# Designing a minibinder against a bacterial response regulator domain

A phenylalanine flanked by two glycines sits in a loop of this target, a bacterial response regulatory domain-containing protein (the sequence may cover just one domain). The starting binder was a miniprotein of 63 residues. All structures here were computed, and the effect of each mutation was inferred from the predicted interface, with nothing measured.

Target sequence: MEKKQAPLHALVLDADPALSRRVAHSLSEKDYMVVTASSKEEALNMLKAQSIQLAVLGNPTKDGSCFDLLKDFVKTSPLTSLILISDAPGKEIHEKAEGFGILGHVSRSYSPEEIQKLLEKFERINQLL

Starting binder: MKKLLEFFLKKFKERGIDLLKTRESTIFEILVEYSKKYPIKVDEDLAIFMKFMLRAVYVEENQ

Predicted complex (target, then binder):
Amino acid sequence: MEKKQAPLHALVLDADPALSRRVAHSLSEKDYMVVTASSKEEALNMLKAQSIQLAVLGNPTKDGSCFDLLKDFVKTSPLTSLILISDAPGKEIHEKAEGFGILGHVSRSYSPEEIQKLLEKFERINQLL
Amino acid sequence: MKKLLEFFLKKFKERGIDLLKTRESTIFEILVEYSKKYPIKVDEDLAIFMKFMLRAVYVEENQ
């Protein structure tokens, strides 16, 4: 009997519960253990309370921006990989997020293929950690 | 991997580069410099990994 590999833990943050559920479902289909947060404070508390390897970050409030999350997430959990969910133009994402080292981004209407591509990238990099 | 991180920290100190606000292009430049002395594959995955390690150093230094 072979030992089961420990599952990867992911956090999903978006103020829209429908998007959070959709992202969590996408990750659960890939065997991630998923927790969801509906606020920046809740998400940061989860990062402090448990080992999380991947964070998928959308808008922290209805009018807020995922870019406002980056500094605090990097400071709180510097080895957690970051994927952004954003409809911002790619140039703006590059300018605002490049320095923090995100894995990449998808739109809020992402396809299964787009998220799968980023998850494959995450898993390659996580093996290096 | 310790050698690569030490090389980065030396270059950051020499150039006065902020550990937290480093552009990806700067990380690639330093990786290319390192590759001239030691055989490594310089790619996006390694650059992101080095950014993670630098973020960890930043947090340890500011505790």
């Amino acid at each position: 009997m072979e030992k089961k590999q420990a599952p990867l833990h992911a956090l999903v943050l978006d103020a829209d519960p429908a998007l959070s559920r959709r992202v969590a479902h996408s990750l659960s289909e890939k065997d991630y253990m998923v927790v969801t947060a509906s606020s920046k404070e809740e998400a940061l508390n989860m990062l402090k309370a448990q080992s999380i390897q991947l964070a998928v970050l959308g808008n922290p409030t209805k009018d807020g921006s995922c870019f406002d999350l980056l500094k605090d997430f990097v400071k709180t959990s510097p080895l957690t990989s970051l994927i952004l969910i954003s409809d911002a133009p790619g140039k703006e994402i590059h300018e605002k997020a490049e320095g923090f080292g995100i894995l990449g981004h998808v739109s809020r209407s992402y396809s299964p293929e787009e998220i799968q591509k980023l998850l494959e990238k995450f898993e390659r990099i996580n093996q290096l950690l | 991997m310790k050698k690569l991180l030490e090389f980065f920290l030396k270059k950051f100190k020499e150039r006065g580069i902020d550990l937290l606000k480093t552009r990806e292009s700067t990380i690639f430049e330093i990786l290319v410099e390192y590759s001239k002395k030691y055989p490594i594959k310089v790619d996006e995955d390694l650059a992101i990994f080095m950014k993670f390690m630098l973020r960890a150093v930043y947090v340890e230094e500011n505790q």

Each design was made from, and compared with, the working design, meaning the best one so far. Residues numbered up to 63 below are the binder's, and all higher numbers are the target's.

## Helix 3 and the start of helix 2

The first design, I48K+F49T, was predicted to bind worse than the starting binder. It replaced two hydrophobic residues in the binder's helix 3 with polar ones. Neither sequence could be placed reliably on the target, so there were no trustworthy contacts to explain the drop.

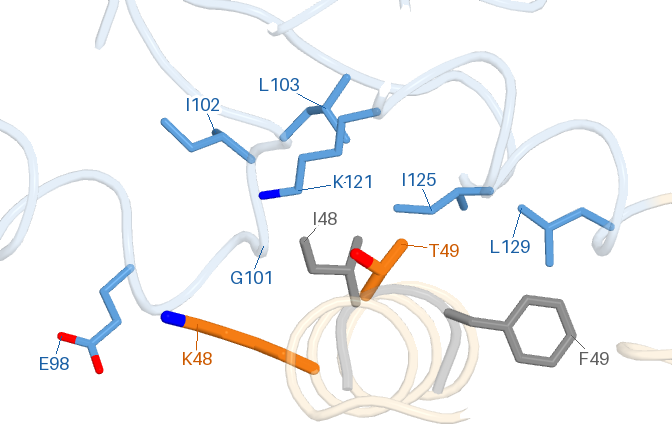
I48K+F49T near the target's Leu103, Ile125 and Leu129, with old side chains gray, new ones orange and target residues blue, as in all the close-ups. Throughout, dashed lines are the polar contacts of just the one model drawn; the text goes by what most predictions agree on, which may be fewer bonds.

F49L+R55W also weakened the modelled interaction. Position 49 stayed hydrophobic but shrank, while position 55 traded a flexible, charged side chain for a bulky indole. The binding mode remained uncertain.

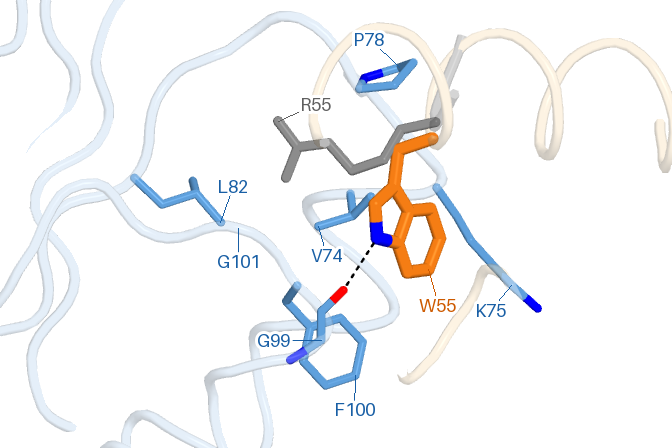
R55W with the target's Val74, Pro78 and Phe100.

With R23E+S25G, predicted binding was essentially unchanged. The pair reversed a charge in the binder's loop and put a glycine early in helix 2, and the model still found no convincing placement.

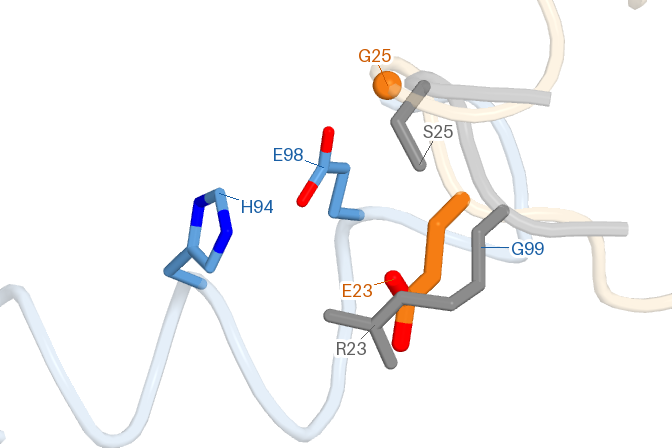
R23E+S25G near the target's His94, Glu98 and Gly99.

D45Y+R55I was predicted to weaken binding. Both mutations exchanged a charge on helix 3 for a more hydrophobic side chain, but the extra greasy surface produced no well-defined complex.

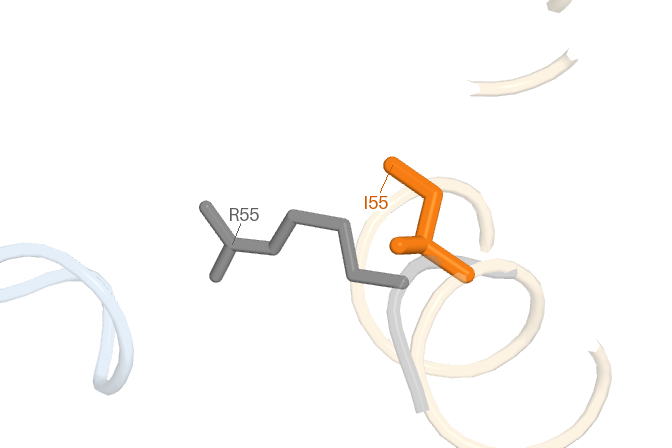
R55I, with the old binder laid onto the new pose and no target residue near enough to draw.

For R55Y+A56V the prediction was again worse binding. Neighbouring positions gained an aromatic ring and a branched side chain, with no dependable contacts to show which mattered. The starting sequence remained the working design.

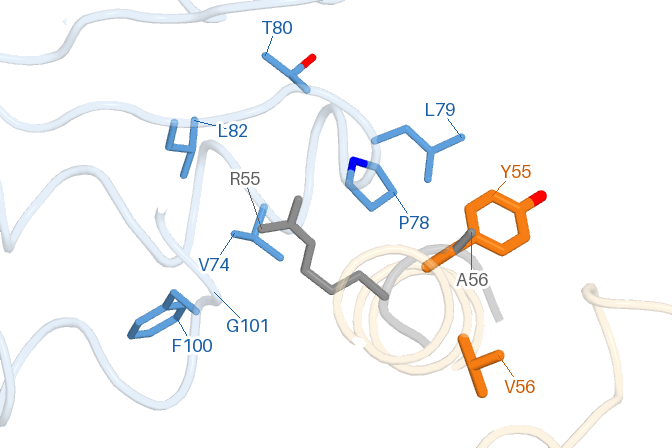
R55Y+A56V beside the target's Pro78, Leu79 and Phe100.

F49A+F52I was predicted to bind far better, and it became the working design. With these two phenylalanines replaced, the binder settled into a defined position. Its Ala49 lay against the target's Leu128, and its Ile52 met Leu79 and Leu129.

Those leucines offer an aliphatic surface, and my reading is that the smaller side chains let helix 3 sit close to it where the rings had been in the way. The mutations came together, so neither can take the credit alone.

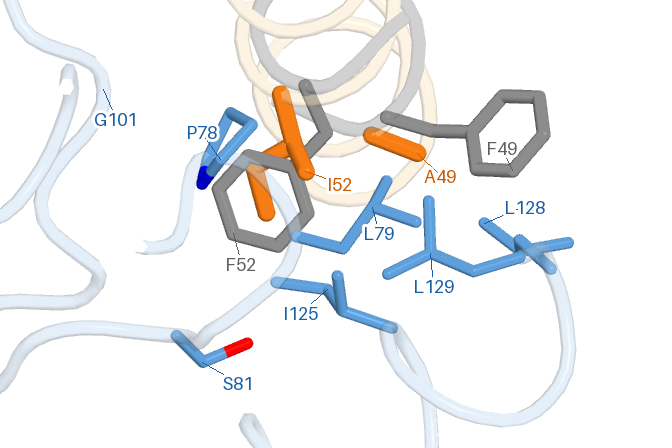
F49A+F52I among the target's Leu79, Leu128 and Leu129.

Next came L46V+R55Y, which made the modelled interaction much weaker. Position 46 only grazed the target's Leu128 before and after. The binder's Arg55, however, had rested against Val74 and Pro78 while hydrogen bonding to the backbone of Pro78, Thr80 and Phe100. Tyrosine touched Val74 and Phe100 and bonded to the Gly99 backbone instead. The binder's Lys51 picked up Gly99, while Lys21 lost Gly99 and Phe100.

A guanidinium group can donate hydrogen bonds to several backbone carbonyls at once, which a lone hydroxyl cannot. That makes R55Y the likelier cause.

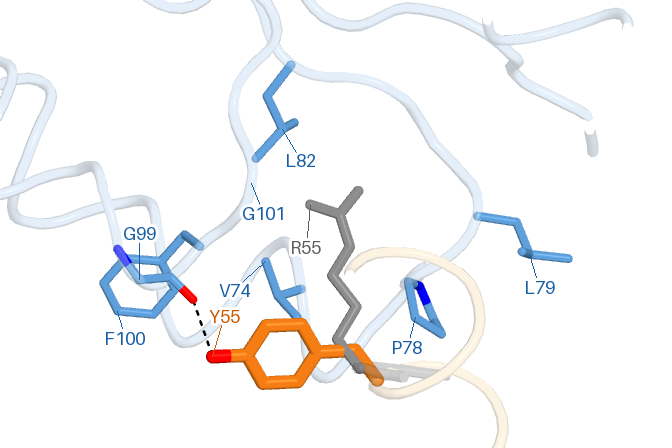
R55Y with the target's Val74, Pro78, Gly99 and Phe100.

I48Y+A56L was predicted to weaken binding sharply. Tyr48 kept the isoleucine's contacts with the target's Leu103 and Ile125, reached Ile102 and hydrogen bonded to Ser81. But where Ala56 had fitted against Pro78 and Leu79, leucine merely brushed Pro78. The binder's Leu20 gained Phe100, and Met1 left Leu128.

A larger residue making less contact suggests that the added bulk shifted the helix, and the new hydrogen bond evidently did not compensate.

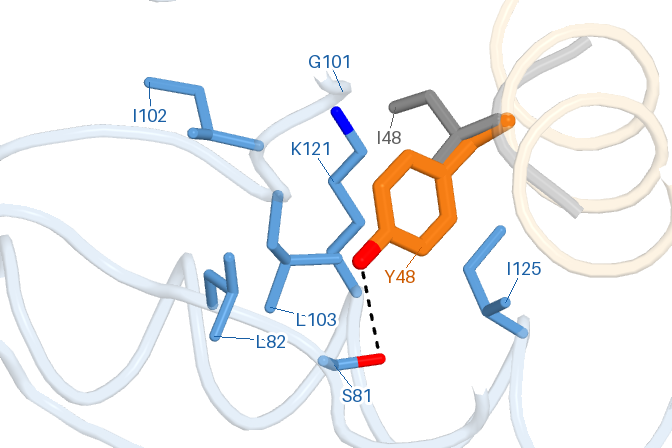
I48Y with the target's Ser81, Ile102, Leu103 and Ile125.

## The binder's loop and helix 3 around the target's Phe100

D18P+T22P strengthened the modelled interaction and was carried forward. Position 18 had no lasting contact with the target as either residue. Thr22 had made a backbone hydrogen bond with the target's Gly99, whereas Pro22 touched it only lightly, and the binder's Glu24 lost its backbone bond to Glu98.

The contacts do not explain this gain. Prolines restrict the backbone and may have held the loop in a useful shape, but that is a guess.

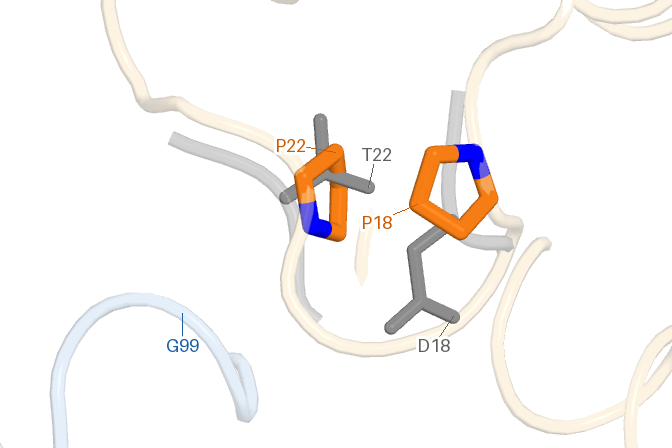
D18P+T22P with the target's Gly99.

The triple mutant K21F+I52V+R55E was predicted to bind much worse, and it no longer docked reliably. In the working design, Lys21 had lain along the target's Gly99 and Phe100, Ile52 had met Leu79 and Leu129, and Arg55 had bonded to the backbone of Pro78, Thr80, Phe100 and Gly101.

Glutamate cannot donate hydrogen bonds to carbonyls, and valine has less reach than isoleucine. Either could have hurt, as could the ring at position 21.

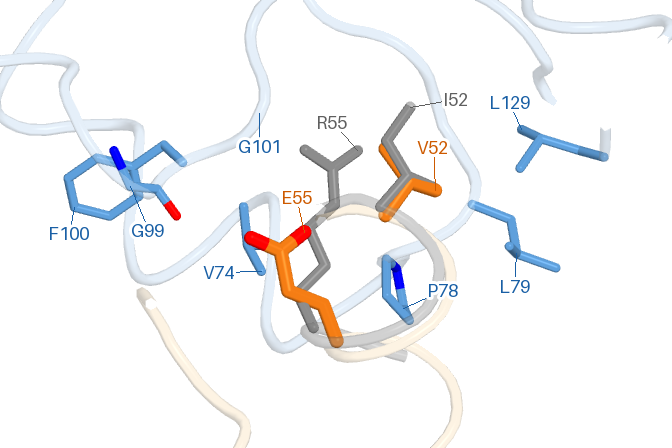
I52V+R55E with the target's Pro78, Leu79, Phe100 and Leu129.

A large loss in predicted binding also followed I52E+Y58M. Glu52 gave up the target's Leu79 and Leu129 for a hydrogen bond to Ser81. Position 58 just exchanged a faint contact with Lys75 for one with Val74. The binder's Ala49 gained Leu129, and Arg55 lost its bond to Gly101.

Putting a carboxylate among leucines costs both hydration and hydrophobic contact, and a serine hydroxyl probably repays little of that.

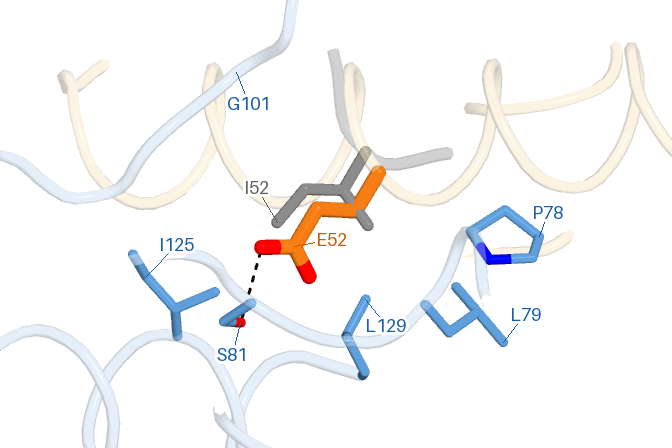
I52E near the target's Leu79, Ser81 and Leu129.

E44I+I48L was predicted to bind worse. The binder's Glu44 had formed a salt bridge with the target's Lys121, and isoleucine found no steady partner there. Leu48 kept Leu103 and Ile125 and added Gly101, while Asp45 came against Arg124 and Val59 against Val74. Since the hydrophobic contacts at position 48 survived, the missing salt bridge is the more plausible explanation.

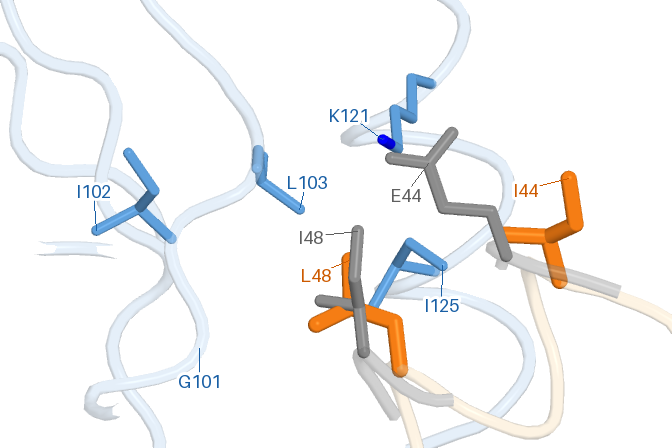
E44I+I48L with the target's Leu103, Lys121 and Ile125.

I17L+A47G+K51I was predicted to strengthen binding, so it became the working design. Positions 17 and 47 made no persistent target contact before or after. Lys51 had hydrogen bonded to the backbone of the target's Glu98 and touched Gly101, whereas Ile51 lay across Gly99, Phe100 and Gly101. In the binder's loop, Leu20 gained Lys75, Lys21 gained Glu98 and Pro22 closed in on Gly99, although Arg55 let go of Gly101.

Glycines leave the backbone exposed, so a compact hydrophobic side chain can lie right on it. That points to K51I, though indirect effects from the other two mutations cannot be excluded.

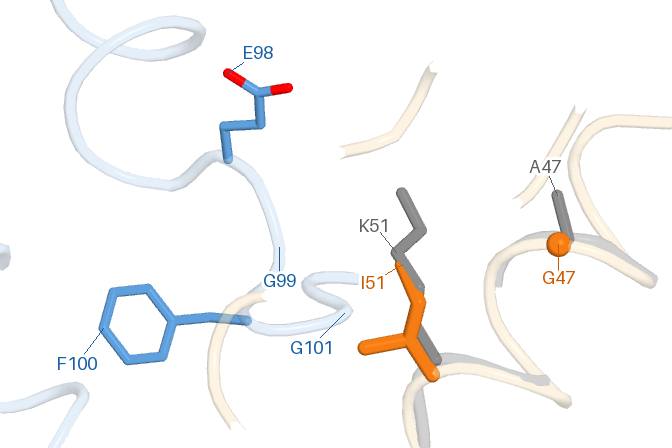
A47G+K51I beside the target's Glu98, Gly99, Phe100 and Gly101.

## The target's Glu98, Lys121 and Ile125

R23D+E24Q+I48V left predicted binding about where it was and was not kept. Position 23 lost a marginal contact with the target's Glu98. The binder's Glu24, which had regained its backbone bond to Glu98, also put a like charge beside it, and glutamine hydrogen bonded there without that repulsion. Val48 held on to Gly101 and Ile125 but not Leu103.

The binder's loop rearranged too. Leu20 moved from Lys75 to Phe100, Lys21 moved from Glu98 to Lys96 and the Glu95 backbone, and Pro22 left Gly99. Small gains and losses may have cancelled.

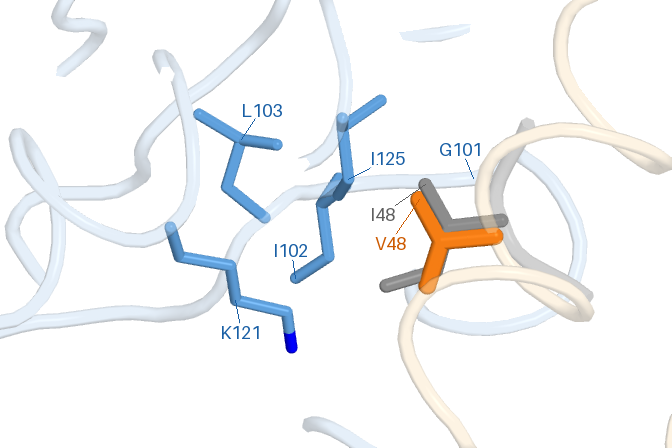
I48V with the target's Gly101, Leu103 and Ile125.

The modelled interaction got weaker with E44D+I48A. Aspartate kept the negative charge but lost the salt bridge to the target's Lys121, presumably because it is a methylene shorter. Ala48 only skimmed Ile125, where isoleucine had covered Gly101, Leu103 and Ile125. Both side chains seem to have fallen short of their partners.

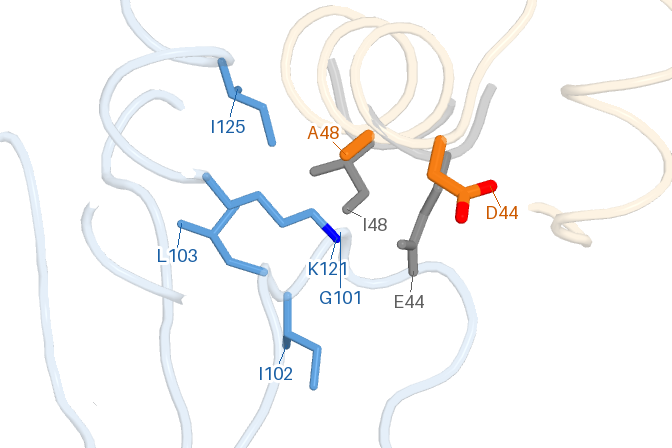
E44D+I48A near the target's Leu103, Lys121 and Ile125.

## The target's Leu79, Leu129 and Arg124

I52F+M53W was predicted to bind far worse. Phe52 still touched the target's Leu79 and Leu129, and Trp53 touched Leu129 as methionine had. The losses were elsewhere: the binder's Ile48 came off Leu103 and Ala56 came off Leu79, while Lys21 swapped its packing with Glu98 for a bond to that residue's backbone.

Losing contacts a turn away on both sides suggests that the rings propped the helix off the surface. That would fit the earlier gain when Phe49 and Phe52 were replaced.

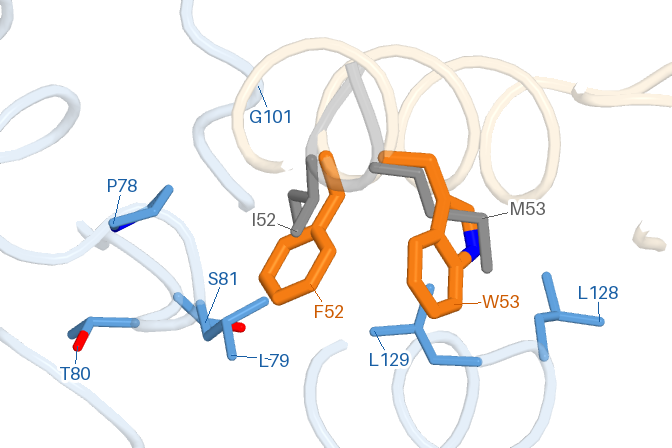
I52F+M53W with the target's Leu79, Leu128 and Leu129.

I51T+I52Y weakened predicted binding. Thr51 kept only slight contact with the target's Gly99, Phe100 and Gly101. Tyr52 left Leu79, retained Leu129, reached Ile125 and hydrogen bonded to Ser81 and the Gly101 backbone. The binder's Lys21 and Pro22 lost their packing against Glu98 and Gly99, and Glu24 lost its backbone bond.

Once again, a hydrogen bond to Ser81 came with a net loss, perhaps because the fit along the target's glycine-rich loop had loosened.

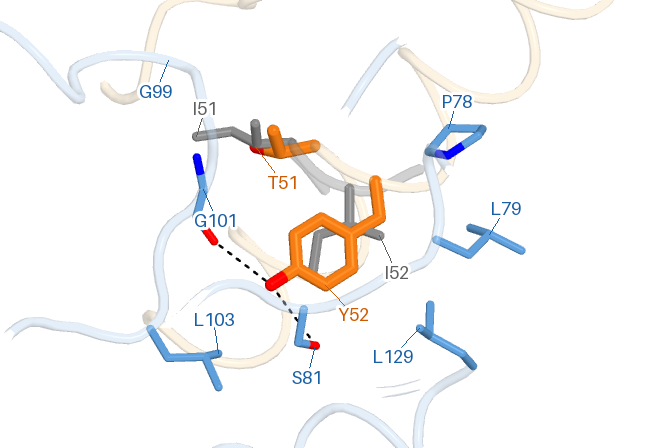
I51T+I52Y with the target's Leu79, Ser81, Gly99 and Gly101.

With D45L+I52V, the modelled interaction became far weaker and the binder's placement uncertain. Asp45 had formed a salt bridge with the target's Arg124 and leaned on Ile125, and leucine cannot supply that charge. Valine also took a carbon from the side chain that met Leu79 and Leu129. Both designs with Val52 lost their defined binding mode, but both carried other mutations.

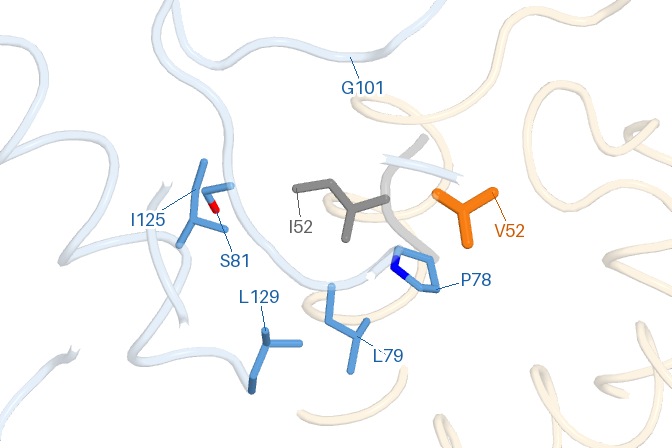
I52V with the target's Leu79, Ile125 and Leu129.

M1Y+D45V+Y58H was predicted to weaken binding greatly, again leaving no reliable complex. The binder's Met1 had had only a glancing contact with the target's Leu128, Tyr58 had rested on Lys75, and Asp45 had paired with Arg124. This loss and the previous one share the removal of Asp45, which suggests that its salt bridge matters without proving it.

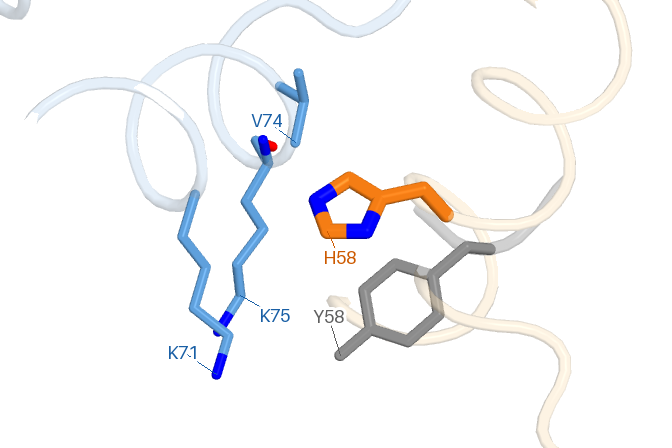
Y58H near the target's Lys71, Val74 and Lys75, with the variant laid onto the earlier design's pose.

## What this target wants from a binder

The best design overall carried I17L+D18P+T22P+A47G+F49A+K51I+F52I. It was predicted to bind far better than the starting binder, with a confidently modelled interface.

Final binder: MKKLLEFFLKKFKERGLPLLKPRESTIFEILVEYSKKYPIKVDEDLGIAMIIMLRAVYVEENQ

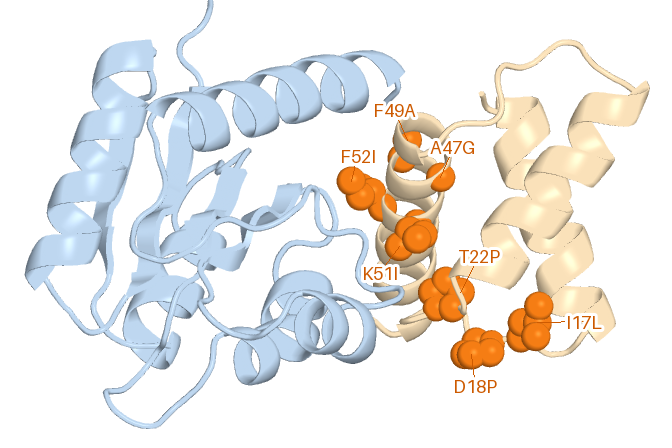
The final complex, with the target pale blue, the binder pale orange and the side chains that differ from the start as orange spheres.

No design changed just one position, so these preferences are inferred from combinations. The predictions favor a helix that lies close to the target with medium aliphatic side chains at its centre: Ile48 against the target's Gly101, Leu103 and Ile125, Ile51 across Gly99 to Gly101, and Ile52 against Leu79 and Leu129. Position 48 appeared to tolerate valine. Small residues suit the places beside them, with Ala49 on Leu128 and Ala56 on Pro78 and Leu79. The binder's Met53 adds contact with Leu129, and Tyr58 and Val59 cover Lys75.

Around that core, the predictions favor keeping Arg55 for the target's backbone at Pro78, Thr80 and Phe100, a full-length glutamate at 44 for Lys121, and Asp45 for Arg124. The binder's loop runs along Glu98 to Phe100 and did better with the pair of prolines, for reasons the contacts leave open.

The predictions argue against aromatic bulk at binder positions 48, 49, 52 and 53, enlarging Ala56, cutting Ile48 back to alanine, and shortening or charging Ile52. They also disfavor giving up the charges at 44, 45 and 55, or trading a close hydrophobic fit for a hydrogen bond to the target's Ser81.